# Side-chain replacements in a minibinder against a PAAR domain-containing protein

The target is a PAAR domain-containing protein from Pseudomonadota.

Target sequence: MPRRAYIMQFDKTTSGGLVLDGDPDMQALGRSFSYLYARVSCPACNTEGFIAPDGERPDDRMLDKQPALDGDICCCKCEPKPRVLASQDDMVVWTSTYASPLAFL

Starting binder sequence: KKKLDSPFIKFFNNFAMLKFKIPKKKEKEAEEKLEKLLKDLGIEAVIETQPNPDGDTVTIIVFFKKSKKYSFFSIAYKIYKIIKKILKL

Predicted starting complex, target first:
């Protein structure tokens, strides 16, 4: 997945869960940005998970945390593990080596 | 020897994108402030502006590549804060 948007607090998972934690010092669009190892609810298996990294990502930092990205893993008791889904596409990173910005014009 | 000045070649590594919708009357101010920020930070970027169908707003799209000094998130957040100030949000 070459295009990955930043995850925000209260973004959903594929299993109906919600990202519970966000950094209150890093806010946009009326919500806080979230980060790796933030807590995630999971009603499908009734456990609390956390965000784990998956896939290609840039070496990126949000102060002392790493930003969570669209498609990251929700580590709860579900199998297969749910994925975290970004609710916004205004702030994204591009992980493809040959992606062209002209493709978005 | 192949020339490496195309936009595709410039962004063959990881890059970030930020887009935002602003009133057309604010376009010039936004472009000027963003160009100054990116220049002051030493960030290689491409700024593209597209008119929206409503005729009253434009979409500004900023593509910027990896910086040695600043993370993608920190650059995107600085851009967002400038735009928030212009829009008085």
């Amino acid at each position: 997945m070459p295009r990955r948007a930043y995850i925000m607090q209260f973004d959903k998972t594929t299993s109906g869960g919600l990202v519970l934690d966000g950094d209150p010092d890093m806010q946009a669009l009326g919500r806080s940005f979230s980060y790796l190892y933030a807590r995630v609810s999971c009603p499908a298996c009734n456990t609390e998970g956390f965000i784990a990294p998956d896939g290609e990502r840039p070496d990126d930092r949000m102060l002392d945390k790493q930003p969570a990205l669209d498609g990251d893993i929700c580590c709860c008791k579900c199998e297969p593990k749910p994925r975290v889904l970004a609710s916004q596409d205004d702030m994204v990173v591009w992980t493809s080596t040959y992606a062209s910005p002209l493709a978005f014009l | 020897k192949k020339k490496l000045d195309s936009p595709f070649i410039k962004f063959f590594n990881n890059f970030a994108m930020l887009k935002f919708k602003i009133p057309k009357k604010k376009e010039k101010e936004a472009e000027e402030k963003l160009e100054k920020l990116l220049k002051d930070l030493g960030i290689e970027a491409v700024i593209e502006t597209q008119p929206n169908p409503d005729g009253d707003t434009v979409t500004i799209i900023v593509f910027f590549k990896k910086s040695k000094k600043y993370s993608f998130f920190s650059i995107a957040y600085k851009i967002y804060k400038i735009i928030k100030k212009i829009l008085k949000l």

None of these binders has been made or assayed, so every structure and outcome is a prediction.

## Trial 1

F8Y + F15D is predicted to be severely damaging, leaving no reliable binding mode. Binder F8 has no steady target contact, but strand residue F15 pairs its backbone with target W94 and lies against W94, A99 and F104. Aspartate probably suits this nonpolar patch poorly, though F8Y may share the blame.

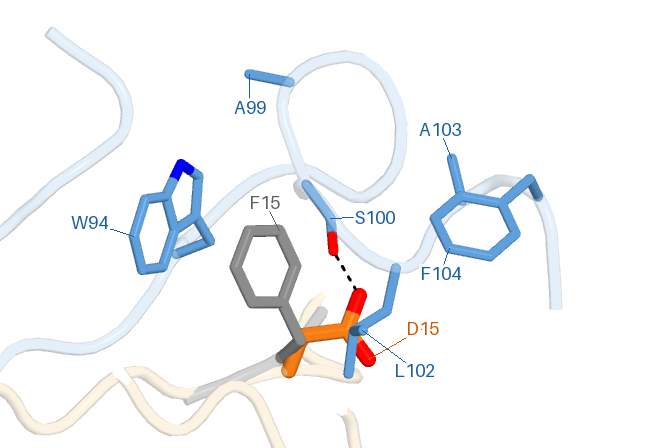
F15D near target W94, A99 and F104, with the old side chain gray, the new one orange and target residues blue. Dashes in these pictures mark polar contacts in a single prediction; the discussion ignores those that don't recur across predictions.

## Trial 2

F8W + E48N scores far below the running best, still the starting design. No dependable complex emerges. Neither original residue touches the target consistently, so the contacts do not explain the loss.

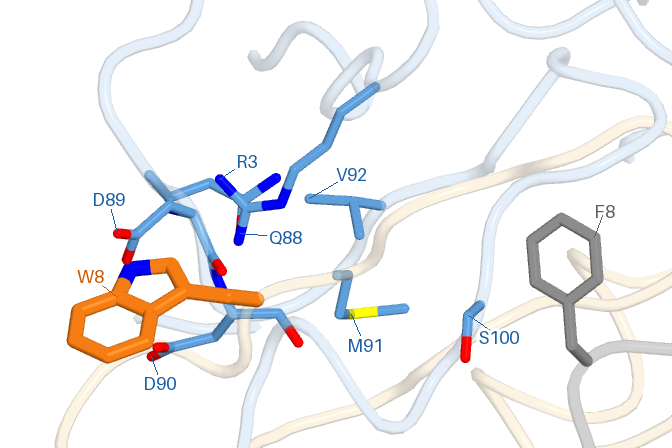
F8W overlaid on the earlier pose, with target residues including M91, V92 and S100.

## Trial 3

N14E + K19R + P51K is predicted to be beneficial and becomes the running best. On the binder's first strand, R19 keeps lysine's salt bridges to target D89 and D90 and adds a hydrogen bond to the D89 backbone, despite sitting near the target's positive R3. Binder loop residue E14 touches target T95 as well as P58, while K51 makes no lasting contact. Arginine's broad hydrogen-bonding group may help, but its effect is not isolated.

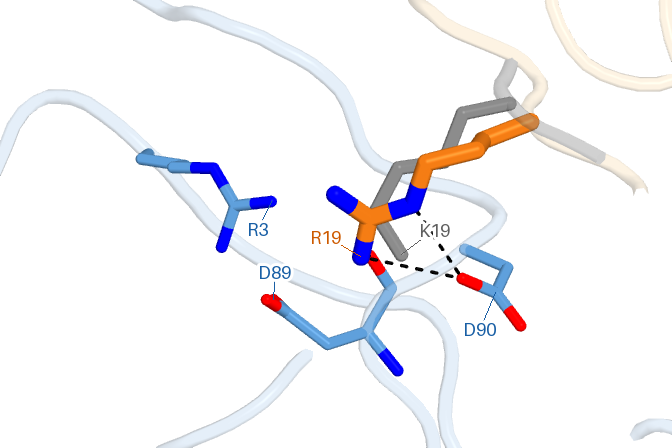
K19R beside target R3, D89 and D90.

## Trial 4

K2N + Y77F is predicted to be neutral and is not kept. Binder position 2 only grazes the target beforehand. On the binder's third helix, F77 still rests against target M26 and Q27 but loses tyrosine's hydrogen bonds to the D25 and Q27 backbones, suggesting that the hydroxyl is dispensable.

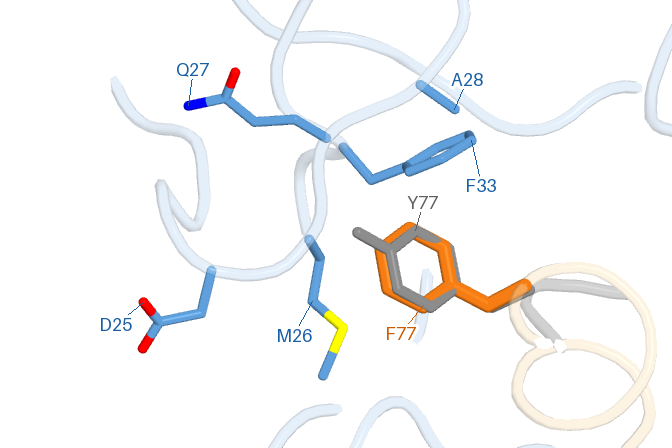
Y77F beside target D25, M26 and Q27.

## Trial 5

F72Y + Y77M scores above the running best, and both replacements carry forward. Binder Y72, on the same helix, keeps its contacts with target P58 and V93 and its backbone hydrogen bond to D60, and now also leans against D60. Binder M77 trades tyrosine's contacts for one with target F33. Tyrosine plausibly suits a partly polar site, and flexible methionine an aromatic neighbour, but either could account for the gain.

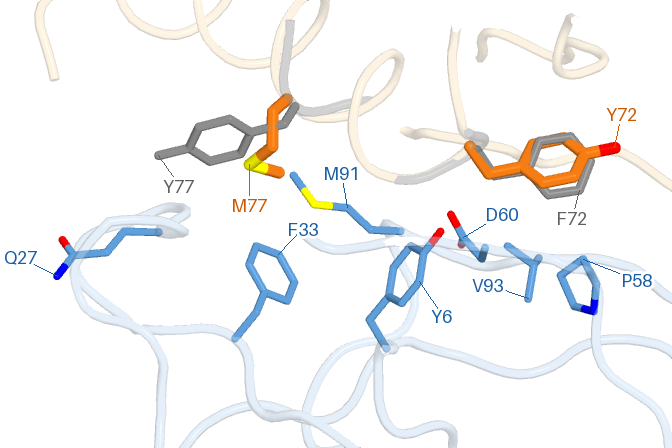
F72Y + Y77M among target F33, P58, D60 and V93.

## Trial 6

K3T + F15N is predicted to be deleterious. Binder position 3 gives up only a glancing touch on target L105. Binder N15 preserves the backbone pairing and contact with target W94, yet binder N13 loses its backbone bond to target S96, and E14 leaves target P58. A small polar side chain may support this stretch less well than phenylalanine.

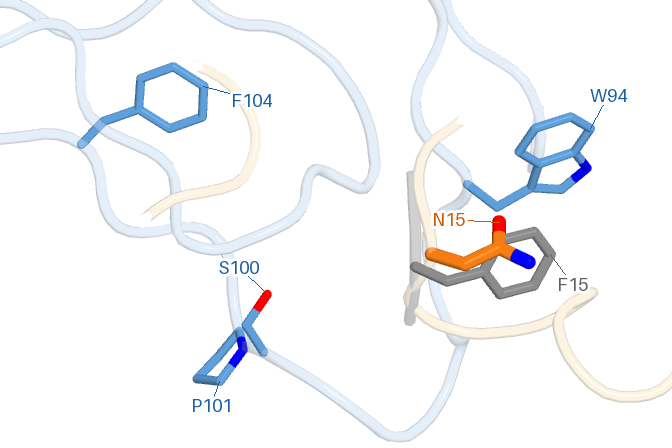
F15N near target W94, P101 and F104.

## Trial 7

F11K + F73Y scores below the running best. Binder position 11 has no steady contact before or after. Binder Y73, like the phenylalanine, nestles among target Y6, M26, F33, M62 and P67, but the binder shifts and its Y80 loses a hydrogen bond to the target backbone. The largely hydrophobic pocket may accommodate a hydroxyl poorly, although F11K could also contribute.

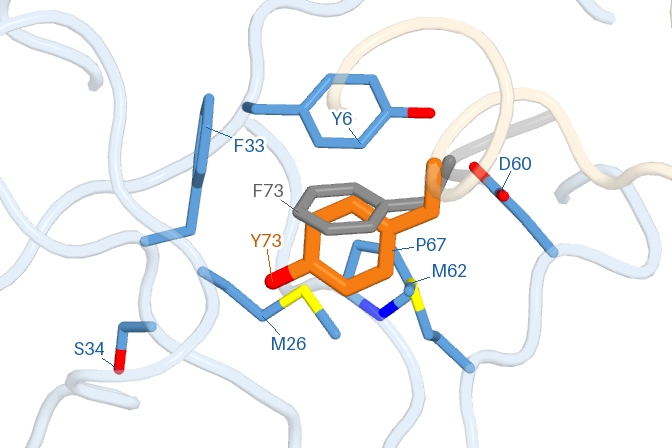
F73Y among target Y6, M26, F33, M62 and P67.

## Trial 8

R19Q + Y72M + M77E is predicted to be highly deleterious, with no trustworthy placement of the binder. It removes the charge facing target D89 and D90, takes away the ring against P58 and V93, and puts a carboxylate where methionine meets F33. Any of these could be costly.

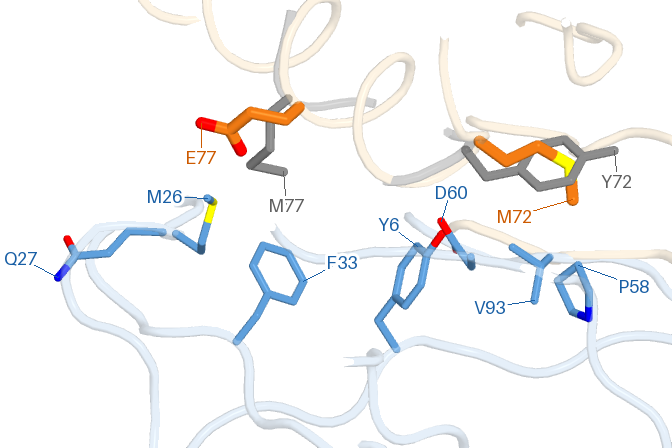
Y72M + M77E overlaid on the earlier pose, near target F33, P58 and V93.

## Trial 9

F15W + F73D + L89I falls far below the running best and yields no credible complex. Burying aspartate in the hydrophobic pocket that holds binder F73 is the likeliest cause. The bulkier ring beside target W94 may also matter, whereas binder L89 only brushes target L29.

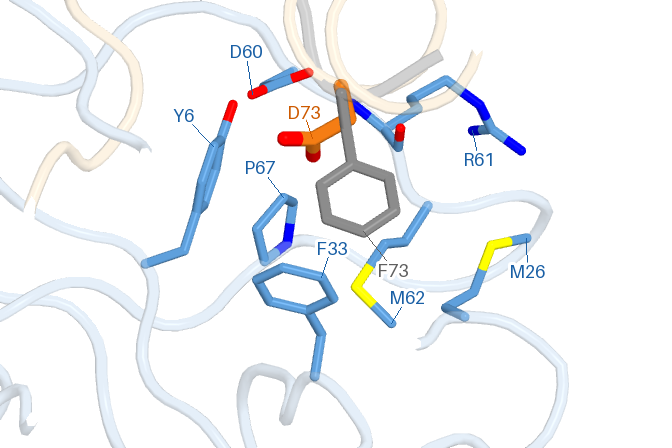
F73D overlaid on the earlier pose, among target Y6, M26, F33, M62 and P67.

## Trial 10

K2L + M17E is predicted to be strongly damaging. Binder position 2 stays off the interface. Strand residue E17 keeps its backbone pairing with target V92 and gains a salt bridge to R3 and a hydrogen bond to W94. However, the binder shifts, and its R19 loses both the salt bridge and the hydrogen bond to target D89. The new polar contacts apparently fail to repay that disruption and the cost of stripping water from a carboxylate.

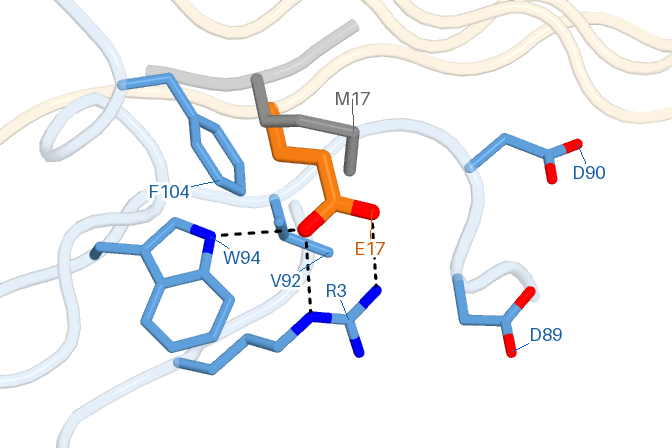
M17E near target R3, D89, V92 and W94.

## Trial 11

M17A + S71R + Y72A scores far below the running best, and its placement is uncertain. The alanines remove binder side chains that cover target V92, P58 and V93. Binder loop residue S71, which hydrogen-bonds to the backbone of target R61, becomes large and positive beside that arginine. Lost packing and repulsion are both plausible causes.

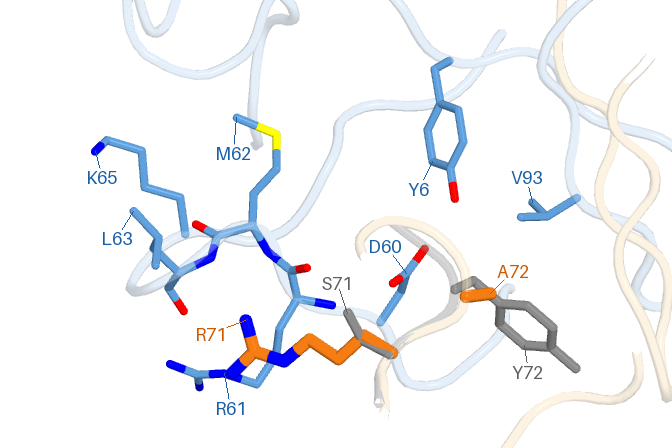
S71R + Y72A overlaid on the earlier pose, near target D60, R61 and V93.

## Trial 12

S71Q + Y72H is predicted to be damaging. Binder Q71 adds hydrogen bonds to target D59, but binder H72, while still touching target P58 and V93, loses its contact and backbone bond with D60. The binder also shifts, suggesting that the original pair seats the helix better.

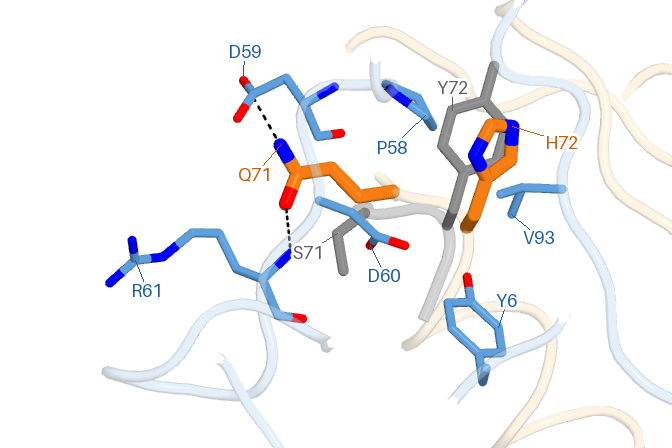
S71Q + Y72H near target P58, D59, D60 and R61.

## Trial 13

For N13S + E14D + L89E, the prediction is severely deleterious, with no well-defined complex. Binder N13 pairs its backbone with target S96, E14 touches P58, and L89 is marginal. The shorter side chains might unsettle the loop, but the contacts do not account for so large a loss.

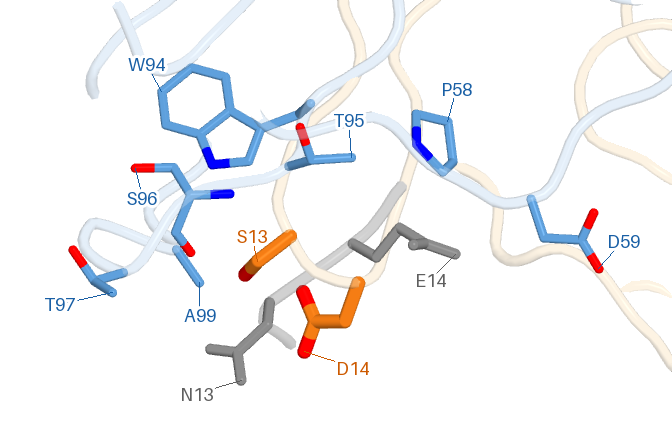
N13S + E14D overlaid on the earlier pose, near target P58, T95 and S96.

## Trial 14

K3R + R19L scores far below the running best and cannot be placed reliably. K3R conserves charge at the binder's fringe, whereas leucine at 19 cannot form salt bridges with target D89 and D90. Together with trial 8, this suggests that the acidic pair needs a positive partner.

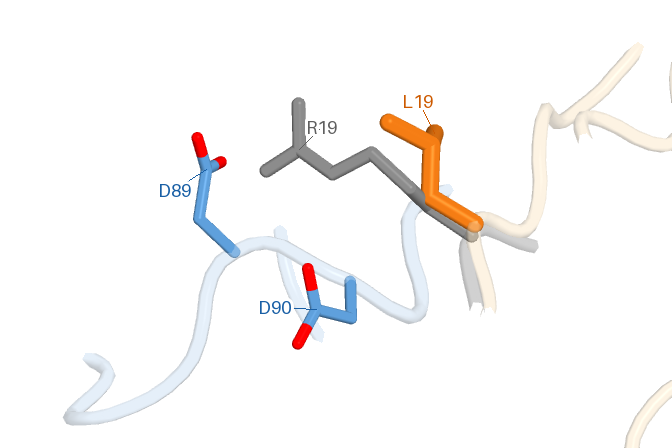
R19L overlaid on the earlier pose, beside target D89 and D90.

## Trial 15

L18A + K84L is predicted to be advantageous and becomes the running best. Binder strand residue L18 lies against target M91; alanine gives up that contact and just skims D90. Binder F73 and A76 now reach M91, so the smaller side chain may let the helix settle closer. Binder L84 has no steady target contact, though it could act through the helix itself.

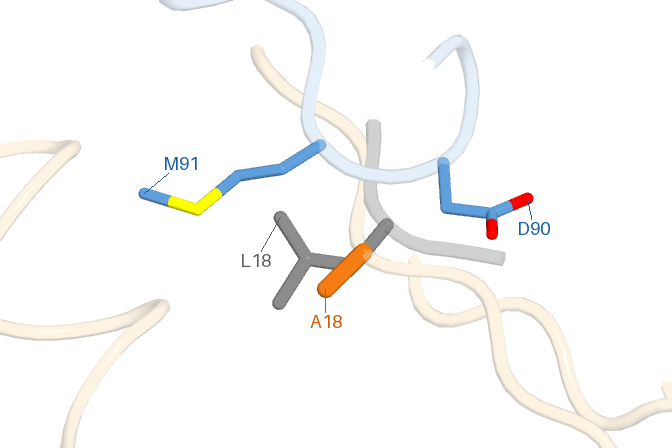
L18A beside target D90 and M91.

## Trial 16

F8R + A76V is predicted to be highly damaging. In the running best, binder F8 on the first helix touches target P101 and F104; arginine retains only P101. Binder V76 still meets target M91, but F73 no longer does. Both a lost aromatic contact and crowding by valine could contribute.

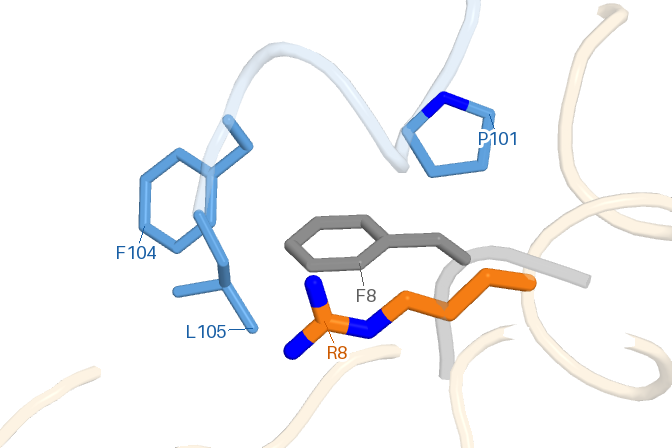
F8R near target P101, F104 and L105.

## What the target wants from a binder

The best design, from trial 15, carries N14E + L18A + K19R + P51K + F72Y + Y77M + K84L. It scores far above the start, and its interface is predicted with confidence.

Final binder sequence: KKKLDSPFIKFFNEFAMARFKIPKKKEKEAEEKLEKLLKDLGIEAVIETQKNPDGDTVTIIVFFKKSKKYSYFSIAMKIYKIILKILKL

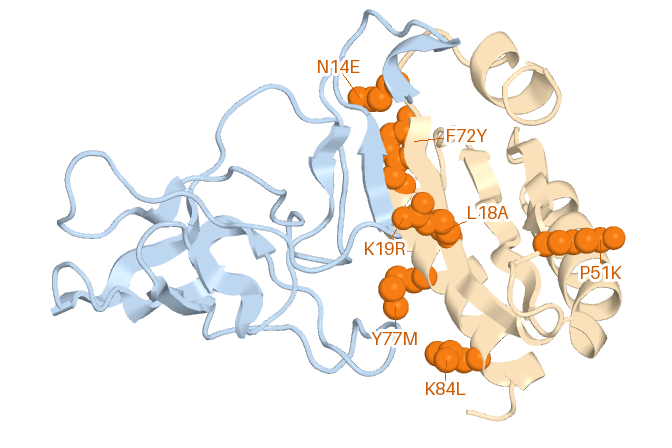
The final complex, with the target pale blue, the binder pale orange and side chains that differ from the start as orange spheres.

The predictions favor a binder strand that pairs with the backbone of target D90, V92 and W94. Along it, they favor phenylalanine at 15 against W94 and F104, methionine at 17 over V92, and a positive residue at 19 facing D89 and D90. Binder F8 extends the nonpolar contact to target P101 and F104.

On the binder's third helix, they favor tyrosine or phenylalanine at 72 beside target P58 and V93, phenylalanine at 73 in the pocket around Y6, M26, F33, M62 and P67, and a hydrophobic residue such as methionine at 77. Small residues appear to suit 18 and 76, near target M91, and 71, beside R61.

They disfavor charged or polar groups at the nonpolar sites, loss of the positive charge at 19, and new polar contacts that come with a shifted binder. Because every trial combines replacements, these preferences at single positions remain inferences.